# Designing a minibinder for an archaeal CBS domain-containing protein

This site on an archaeal CBS domain-containing protein poses a mixed chemical problem. Its helices expose aromatic and aliphatic side chains, while the neighbouring loops present a tryptophan, charged groups and bare backbone. A binder has to cover the nonpolar surface and still supply partners for any polar groups it takes away from water.

Target sequence: MRLAGVVKVLPTLDLNSTIEDVAKIFTSRGGDAVVVLENQMPVGMLSAFEVLEKIVEGANLDLAVKDLMNHNILIIDGDTNQKDAAEILLDHKHWMAVVTEKGGYKGVVTAGFLVKALI

Starting binder sequence: MSKKKKLKKKKKKLKELKKEMKLILKKADEVYKEDDNFPEYFFGNPGKYVPYDPDNKDKKYKEFQERKDKVFKEILEHHEEIREAEAQ

In silico complex, binder last:
Amino acid sequence: MRLAGVVKVLPTLDLNSTIEDVAKIFTSRGGDAVVVLENQMPVGMLSAFEVLEKIVEGANLDLAVKDLMNHNILIIDGDTNQKDAAEILLDHKHWMAVVTEKGGYKGVVTAGFLVKALI
Amino acid sequence: MSKKKKLKKKKKKLKELKKEMKLILKKADEVYKEDDNFPEYFFGNPGKYVPYDPDNKDKKYKEFQERKDKVFKEILEHHEEIREAEAQ
């Protein structure tokens, strides 16, 4: 089965969105993580807990997400099958991958979901 | 209340809010250590917080998410209060 058929869609923001914008997403309805896009391409991520850590460390809510986001994201093509994707996640030691098709964001998959396809 | 007193009160509120944020991060670590299936969340992020899982119906996970949501609401309210005070 194609990876693109099993993604979960996380909210997105652009590079110039602020930490305040991200916090608004996390306030009960938007989930725990966002994908940061540049020209429809995923370029980073922020989880609710990464945002909390940054604020505790002194980050201003007016800062742009591009200055605080996690750049260490794994991107996998949506035409990849689930077993191959699971192997990629394990090889790169990522718990989540961002899925793209034709250069555009489609959603995310977790290592836990995909690793079960190997067993 | 003077501008100086208002700012001092807001700094004290921020310090208390940061204490709550640290408690949330500590609780995330505890949930992380208690999850027997944790190896599937190991990759790419340290074990300092509960990974996002919208399908997780576990009561501890849901309670943690509600607390996280409340803290973000308080963070936003505090930020707006600072912004209003600075505009005066």
């Amino acid at each position: 089965m194609r990876l693109a058929g099993v993604v979960k869609v996380l909210p997105t923001l652009d590079l110039n969105s602020t930490i305040e914008d991200v916090a608004k997403i996390f306030t009960s309805r938007g989930g725990d993580a966002v994908v940061v896009l540049e020209n429809q391409m995923p370029v980073g991520m922020l989880s609710a807990f990464e945002v909390l850590e940054k604020i505790v460390e002194g980050a201003n809510l007016d800062l742009a997400v591009k200055d605080l986001m996690n750049h260490n994201i794994l991107i996998i093509d949506g035409d990849t099958n689930q077993k191959d994707a699971a192997e990629i996640l394990l090889d790169h030691k990522h718990w989540m991958a961002v899925v793209t098709e034709k250069g555009g964001y489609k959603g995310v998959v977790t290592a836990g979901f995909l690793v079960k396809a190997l067993i | 209340m003077s501008k100086k007193k208002k700012l001092k009160k807001k700094k004290k509120k921020l310090k208390e809010l940061k204490k709550e944020m640290k408690l949330i991060l500590k609780k995330a670590d505890e949930v992380y250590k208690e999850d027997d299936n944790f190896p599937e969340y190991f990759f790419g992020n340290p074990g300092k917080y509960v990974p996002y899982d919208p399908d997780n119906k576990d009561k501890k996970y849901k309670e943690f998410q509600e607390r996280k949501d409340k803290v973000f609401k308080e963070i936003l309210e505090h930020h707006e209060e600072i912004r209003e005070a600075e505009a005066q």

The binder has 88 residues and meets the target with two helices and the long loop between them. None of these binders has been made or assayed; all structures and binding effects are computed.

## 1. K48→L

Binder K48, in the loop, only grazes target E53. K48→L is predicted to make the binder bind worse, so the starting design remains the current lead. The candidate cannot be placed reliably on the target. Losing a positive charge near an acidic residue may matter, but there are no dependable contacts to confirm it.

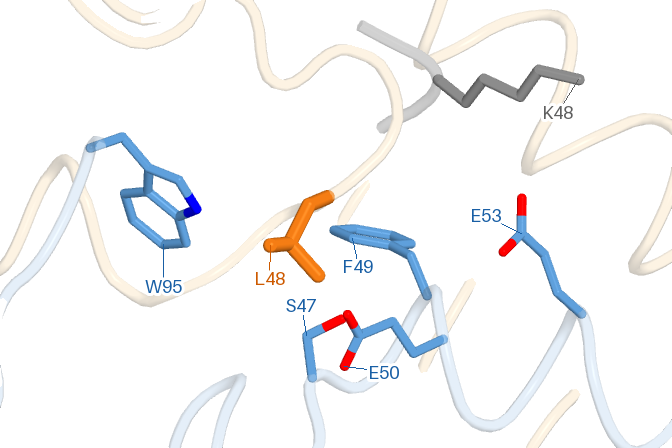
Binder K48→L overlaid on the earlier pose, with the old side chain gray, the new one orange and target S47, F49, E50, E53 and W95 blue. Only one of the repeated predictions is pictured each time, with dashes for its possible hydrogen bonds; the text counts only contacts that most of the models share.

## 2. Y41→F

Binder Y41, also in the loop, has no consistent contact with the target. Y41→F leaves the predicted hold about as it was and is not kept. The phenylalanine finds no partner either, which suggests the hydroxyl contributes little here. Binder I24 and H79 lose their packing against target L52 and E20, respectively, at no evident cost.

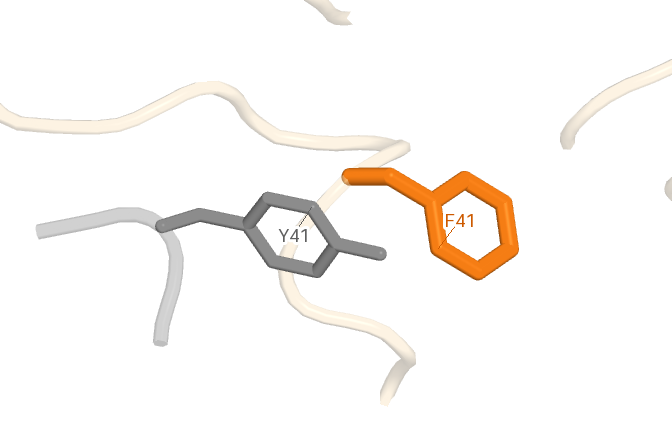
Binder Y41→F, with no target residue near enough to draw.

## 3. K68→A

Binder K68, in helix 2, hydrogen-bonds to the backbone of target G31 and lies against target D32, A48 and F49. The binder bearing K68→A is expected to stick worse than the current lead and is set aside. No reliable pose emerges. Alanine probably falls short because it has neither the long chain for packing nor the amine for bonding to backbone.

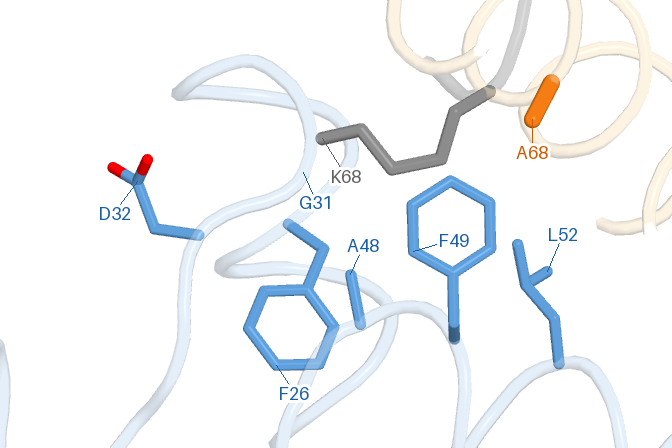
Binder K68→A among target F26, G31, D32, A48, F49 and L52.

## 4. F42→K and P46→A

Neither F42 nor P46 in the binder loop has a steady partner on the target. Together, F42→K and P46→A make the binder bind far better in the prediction, and this candidate becomes the current lead.

Binder K42 makes a backbone hydrogen bond to target W95, and binder A46 brushes target E50 and N70. Binder K48 gains a backbone hydrogen bond to target S47 and packing on target F49. Binder Y49 reaches target D32, while binder Y52 leaves target L10. The loop seems to settle into a better fit, though neither substitution can be credited alone.

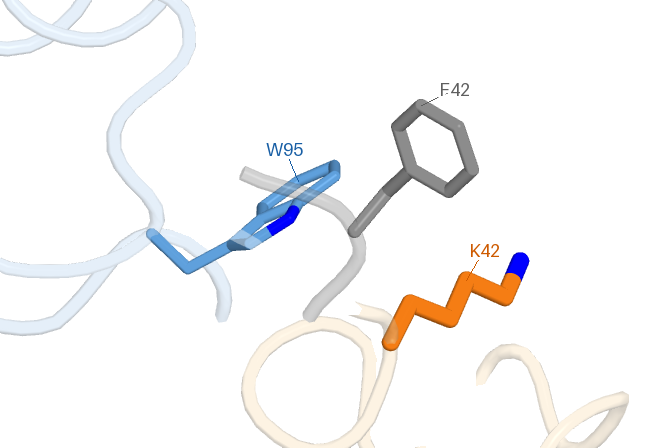
Binder F42→K beside target W95.

## 5. N45→G and Y52→K

In the loop, binder N45 rests against target N72 and H94, hydrogen-bonding to the latter. Binder Y52 makes backbone hydrogen bonds to target K8 and D32 and covers target R29, G30 and D32. N45→G with Y52→K leaves the modelled hold looser, and the current lead stands.

Binder G45 only skims target N70, and binder K52 has no stable contact. The pose shifts, bringing binder Y32 to target D32 and F49 while binder K48 loses target S47 and F49. Either substitution could have removed an anchor of the loop.

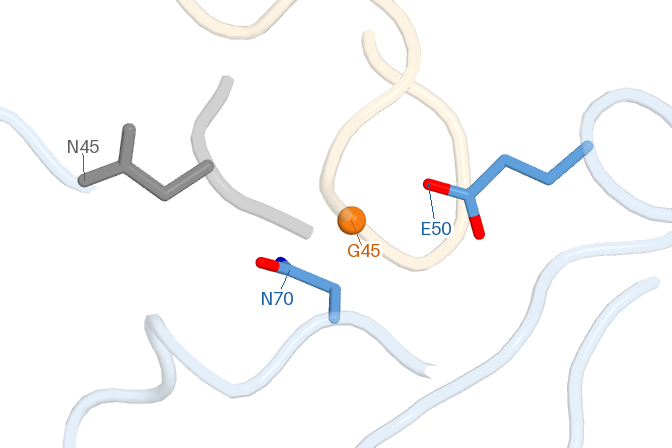
Binder N45→G near target E50 and N70, with the old binder overlaid on the new pose.

## 6. G47→S

Binder G47, in the loop, lightly touches target E50 and N70. With G47→S, the binder is predicted to stick worse than the current lead, so glycine stays. The serine just reaches target E50, while contacts lapse elsewhere, including binder Y52 with target R29 and the bond from binder K68 to the backbone of target F26. The loop may need glycine's small size or its unusual backbone angles.

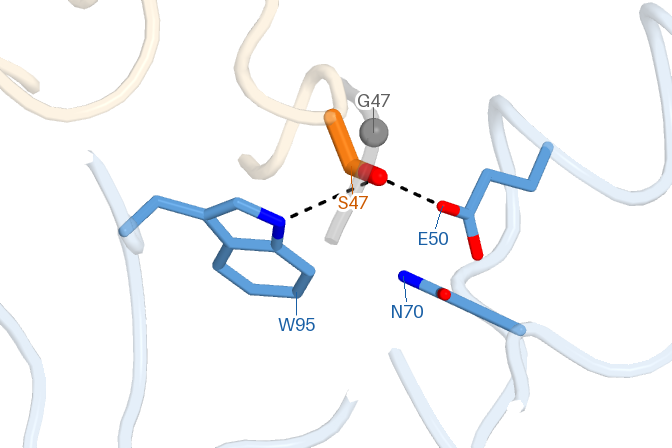
Binder G47→S near target E50, N70 and W95.

## 7. G47→Y and H79→S

Binder G47 makes only glancing contact with target E50 and N70. Binder H79, in helix 2, packs against target E20 and L61 and hydrogen-bonds to target D62. G47→Y and H79→S make predicted binding far worse, and both are dropped. The candidate has no trustworthy pose. Tyrosine could crowd the loop and serine could be too short to replace histidine, but their effects cannot be separated.

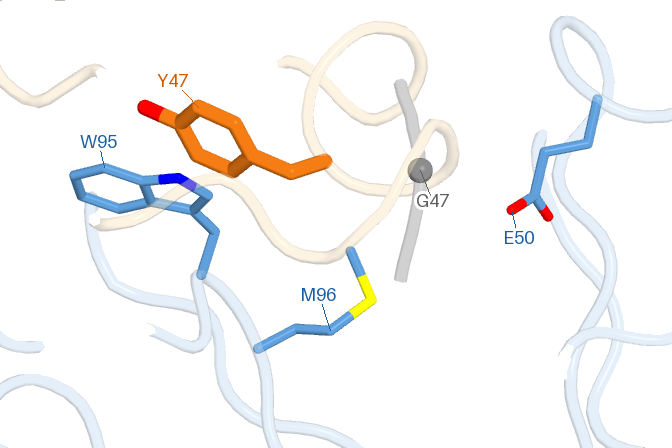
Binder G47→Y overlaid on the earlier pose, near target E50, W95 and M96.

## 8. N45→L and R83→Y

Binder N45 engages target N72 and H94, and binder R83, late in helix 2, forms salt bridges with target E20 and D62. N45→L with R83→Y leaves the computed hold far looser, so the current lead is unchanged. Where this candidate sits is uncertain. Leucine cannot make a side-chain hydrogen bond and tyrosine lacks arginine's charge, so either loss might contribute.

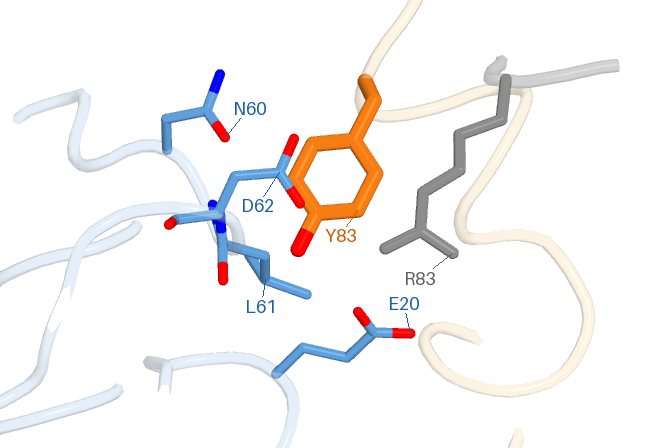
Binder R83→Y overlaid on the earlier pose, near target E20, N60, L61 and D62.

## 9. D69→H

Binder D69, in helix 2, sits against target T27 and S28. The binder bearing D69→H is predicted to stick far worse than the current lead and is discarded.

The histidine touches target G30 and hydrogen-bonds to its backbone. In the loop, binder Y49 trades target D32 and A33 for target M45 and E50, and binder V50 loses target F49. A larger side chain without the negative charge may upset the surrounding fit by more than a new hydrogen bond repays.

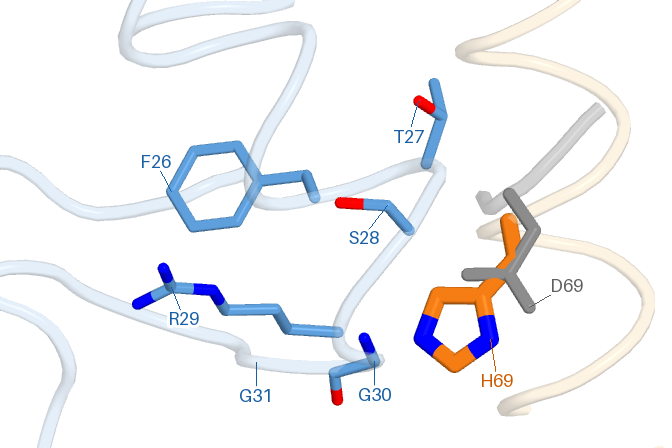
Binder D69→H beside target residues F26 through G31.

## 10. I75→L

Binder I75, in helix 2, packs against target L61. I75→L is predicted to make the binder bind better and joins the current lead. Leucine meets the same target residue, and binder K73 loses contact with target T27, so the contacts do not explain the gain. Leucine generally suits a helix better than β-branched isoleucine, which may help.

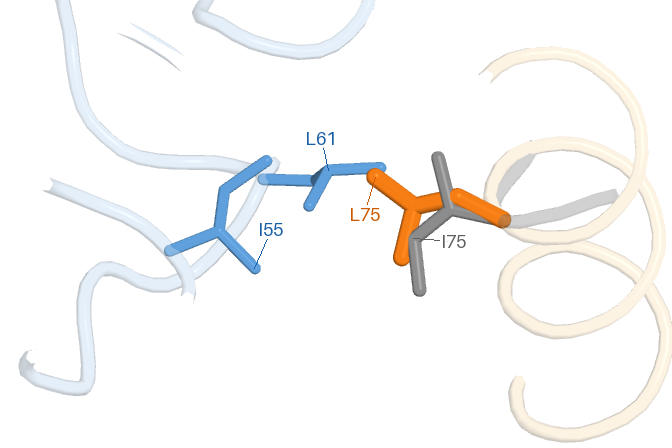
Binder I75→L beside target I55 and L61.

## 11. Y41→L

In the current lead, binder Y41 now rests on target F49. Y41→L leaves the predicted hold looser and is not adopted. The leucine turns to target A111 instead. Despite some new packing, binder P39 loses target W95, binder E40 loses target T110, and binder N45 loses its backbone bond to target N70. An aromatic ring at this position may help seat the loop in its present arrangement.

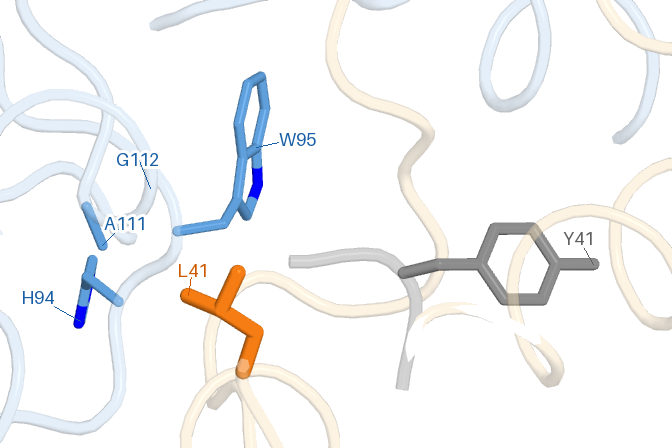
Binder Y41→L near target H94, W95, A111 and G112, with the old binder overlaid on the new pose.

## 12. E40→K

Binder E40, in the loop, lies against target W95 and T110 and hydrogen-bonds to the backbone of target G112. The binder carrying E40→K is expected to stick worse than the current lead, so glutamate stays.

The lysine finds no lasting contact. Binder Y49 and P51 move onto target W95 as binder P39 leaves it, and binder Y41 loses target F49. A carboxylate can accept a hydrogen bond from a backbone amide and lysine's amine cannot, so the charge reversal probably releases this part of the loop.

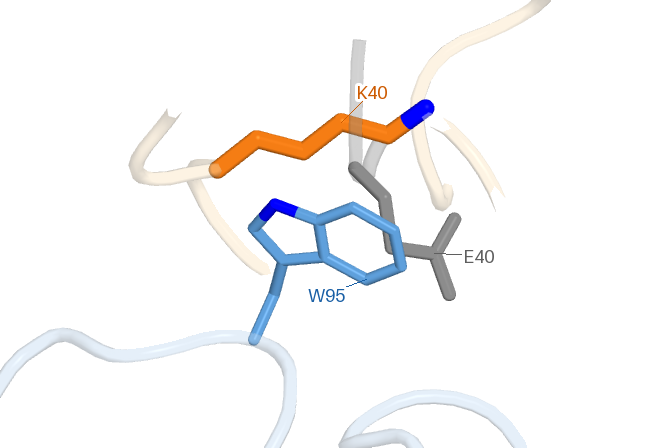
Binder E40→K near target W95, with the old binder overlaid on the new pose.

## 13. Y41→G and H79→G

Binder Y41 contacts target F49, and binder H79 contacts target E20, L61 and D62. Y41→G and H79→G make modelled binding far worse, and neither is kept.

Binder G41 has no steady partner, binder G79 scarcely reaches target L61, and binder E40 and N45 also lose contacts. Removing two rings strips away packing, and glycine may also destabilize helix 2. Each substitution's share is unknown.

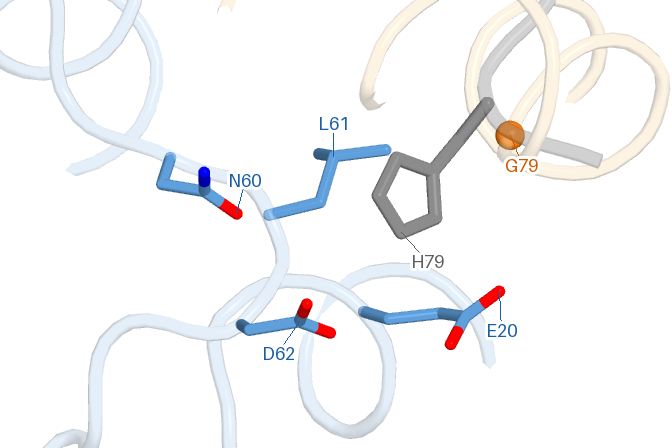
Binder H79→G near target E20, N60, L61 and D62.

## 14. K10→L

Binder K10, in helix 1, makes no regular contact with the target. K10→L leaves the predicted hold tighter, and this candidate becomes the current lead. The leucine also stays off the target, and binder K73 regains target T27, which is little to explain the result. Replacing one charge in a lysine-rich stretch may reduce repulsion and steady the helix.

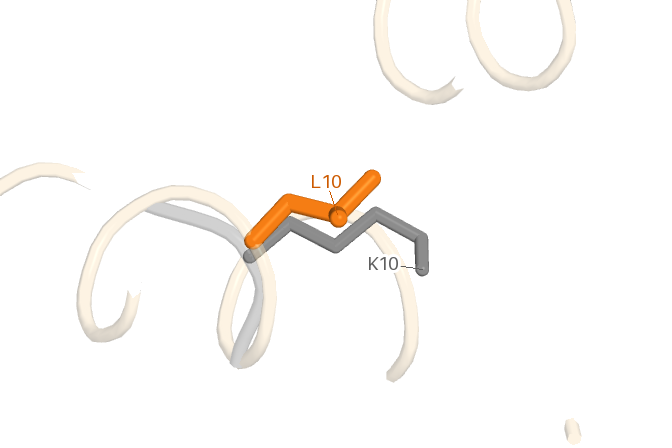
Binder K10→L, with no target residue close enough to show.

## 15. K73→E

Binder K73, in helix 2, leans on target T27. The binder bearing K73→E is predicted to stick about as well as the current lead, which keeps its lysine. Glutamate touches the same threonine, suggesting that this contact depends little on charge. Gains elsewhere, including a salt bridge from binder R83 to target D62, bring no clear benefit.

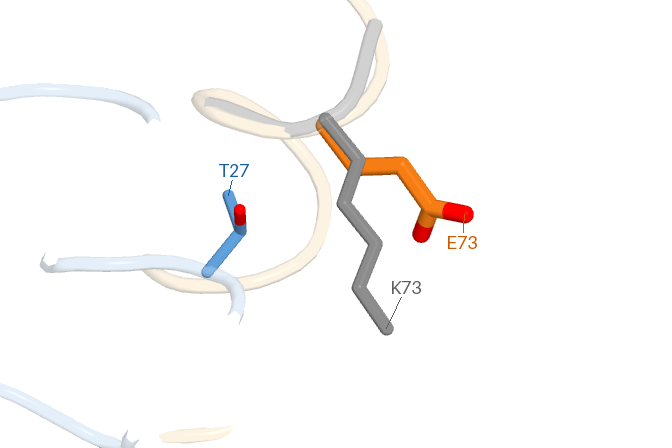
Binder K73→E beside target T27.

## 16. K19→A

Binder K19, in helix 1, has no persistent target contact. K19→A makes no appreciable difference to computed binding and is not carried forward. Alanine likewise stays clear of the target, although binder N45 gains a hydrogen bond to target H94. Removing a lysine from this helix is apparently not enough in itself to help.

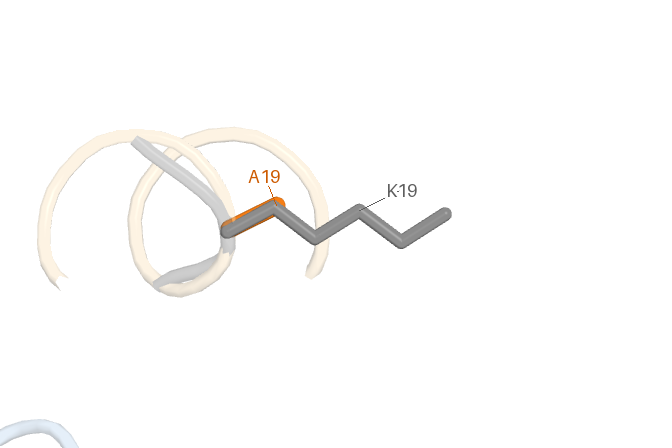
Binder K19→A, with no target residue within drawing range.

## 17. Y52→K and E66→K

Binder Y52 lies across target R29, G30 and D32, with a backbone hydrogen bond to the last. Binder E66, in helix 2, forms a salt bridge with target R29. Y52→K with E66→K leaves the expected hold looser, and the current lead stands.

Binder K52 merely brushes target D32, and binder K66 has no stable partner. The pose shifts, and binder E40 loses target T110. Two new positive charges may be unwelcome near target R29. Both candidates containing Y52→K shift and bring binder Y32 to target D32, which hints at an anchoring role for binder Y52, but that substitution is never tried alone.

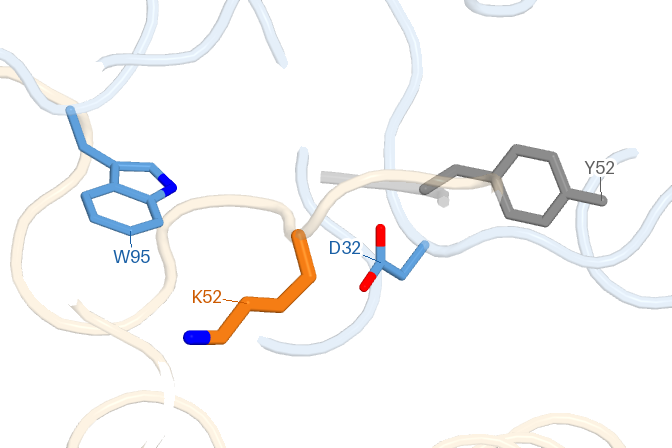
Binder Y52→K near target D32 and W95, with the old binder overlaid on the new pose.

## The resulting design and what the target wants

The best design overall is candidate 14, which carries K10→L, F42→K, P46→A and I75→L. It is predicted to bind far better than the starting design, and its interface is modelled with confidence.

Final binder sequence: MSKKKKLKKLKKKLKELKKEMKLILKKADEVYKEDDNFPEYKFGNAGKYVPYDPDNKDKKYKEFQERKDKVFKELLEHHEEIREAEAQ

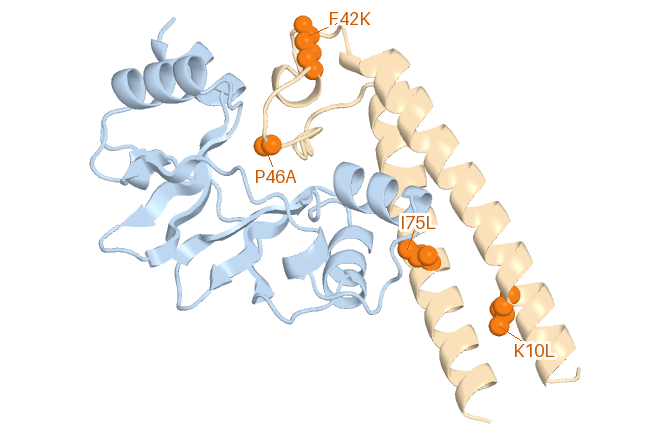
The whole final complex, with the target pale blue, the binder pale orange and the side chains that differ from the start as orange spheres.

The predictions favor nonpolar side chains over the target's helical face. Binder M21, L25, F64, F72, L75 and L76 together cover target A23, F26, F49, L52, I55, V56 and nearby L61. Only binder position 75 is varied among these, and leucine is preferred there to isoleucine.

Around that patch, they favor polar groups with specific partners: binder K68 for the backbone of target F26, S28 and G31, binder E40 for target T110 and G112, and binder D69 beside target T27 and S28. Binder N45, Y52, E66, H79 and R83 also look worth keeping, though the evidence comes only from paired substitutions.

In the binder loop, they favor tyrosine over leucine at 41, K42 together with A46, glycine at 47 and lysine at 48. Away from the interface, leucine is preferred at binder position 10, while positions 19 and 73 tolerate the changes tried. The predictions argue against reversing the charge of binder E40, enlarging binder G47, shortening binder K68 or replacing binder D69 with histidine, even where new contacts appear in exchange.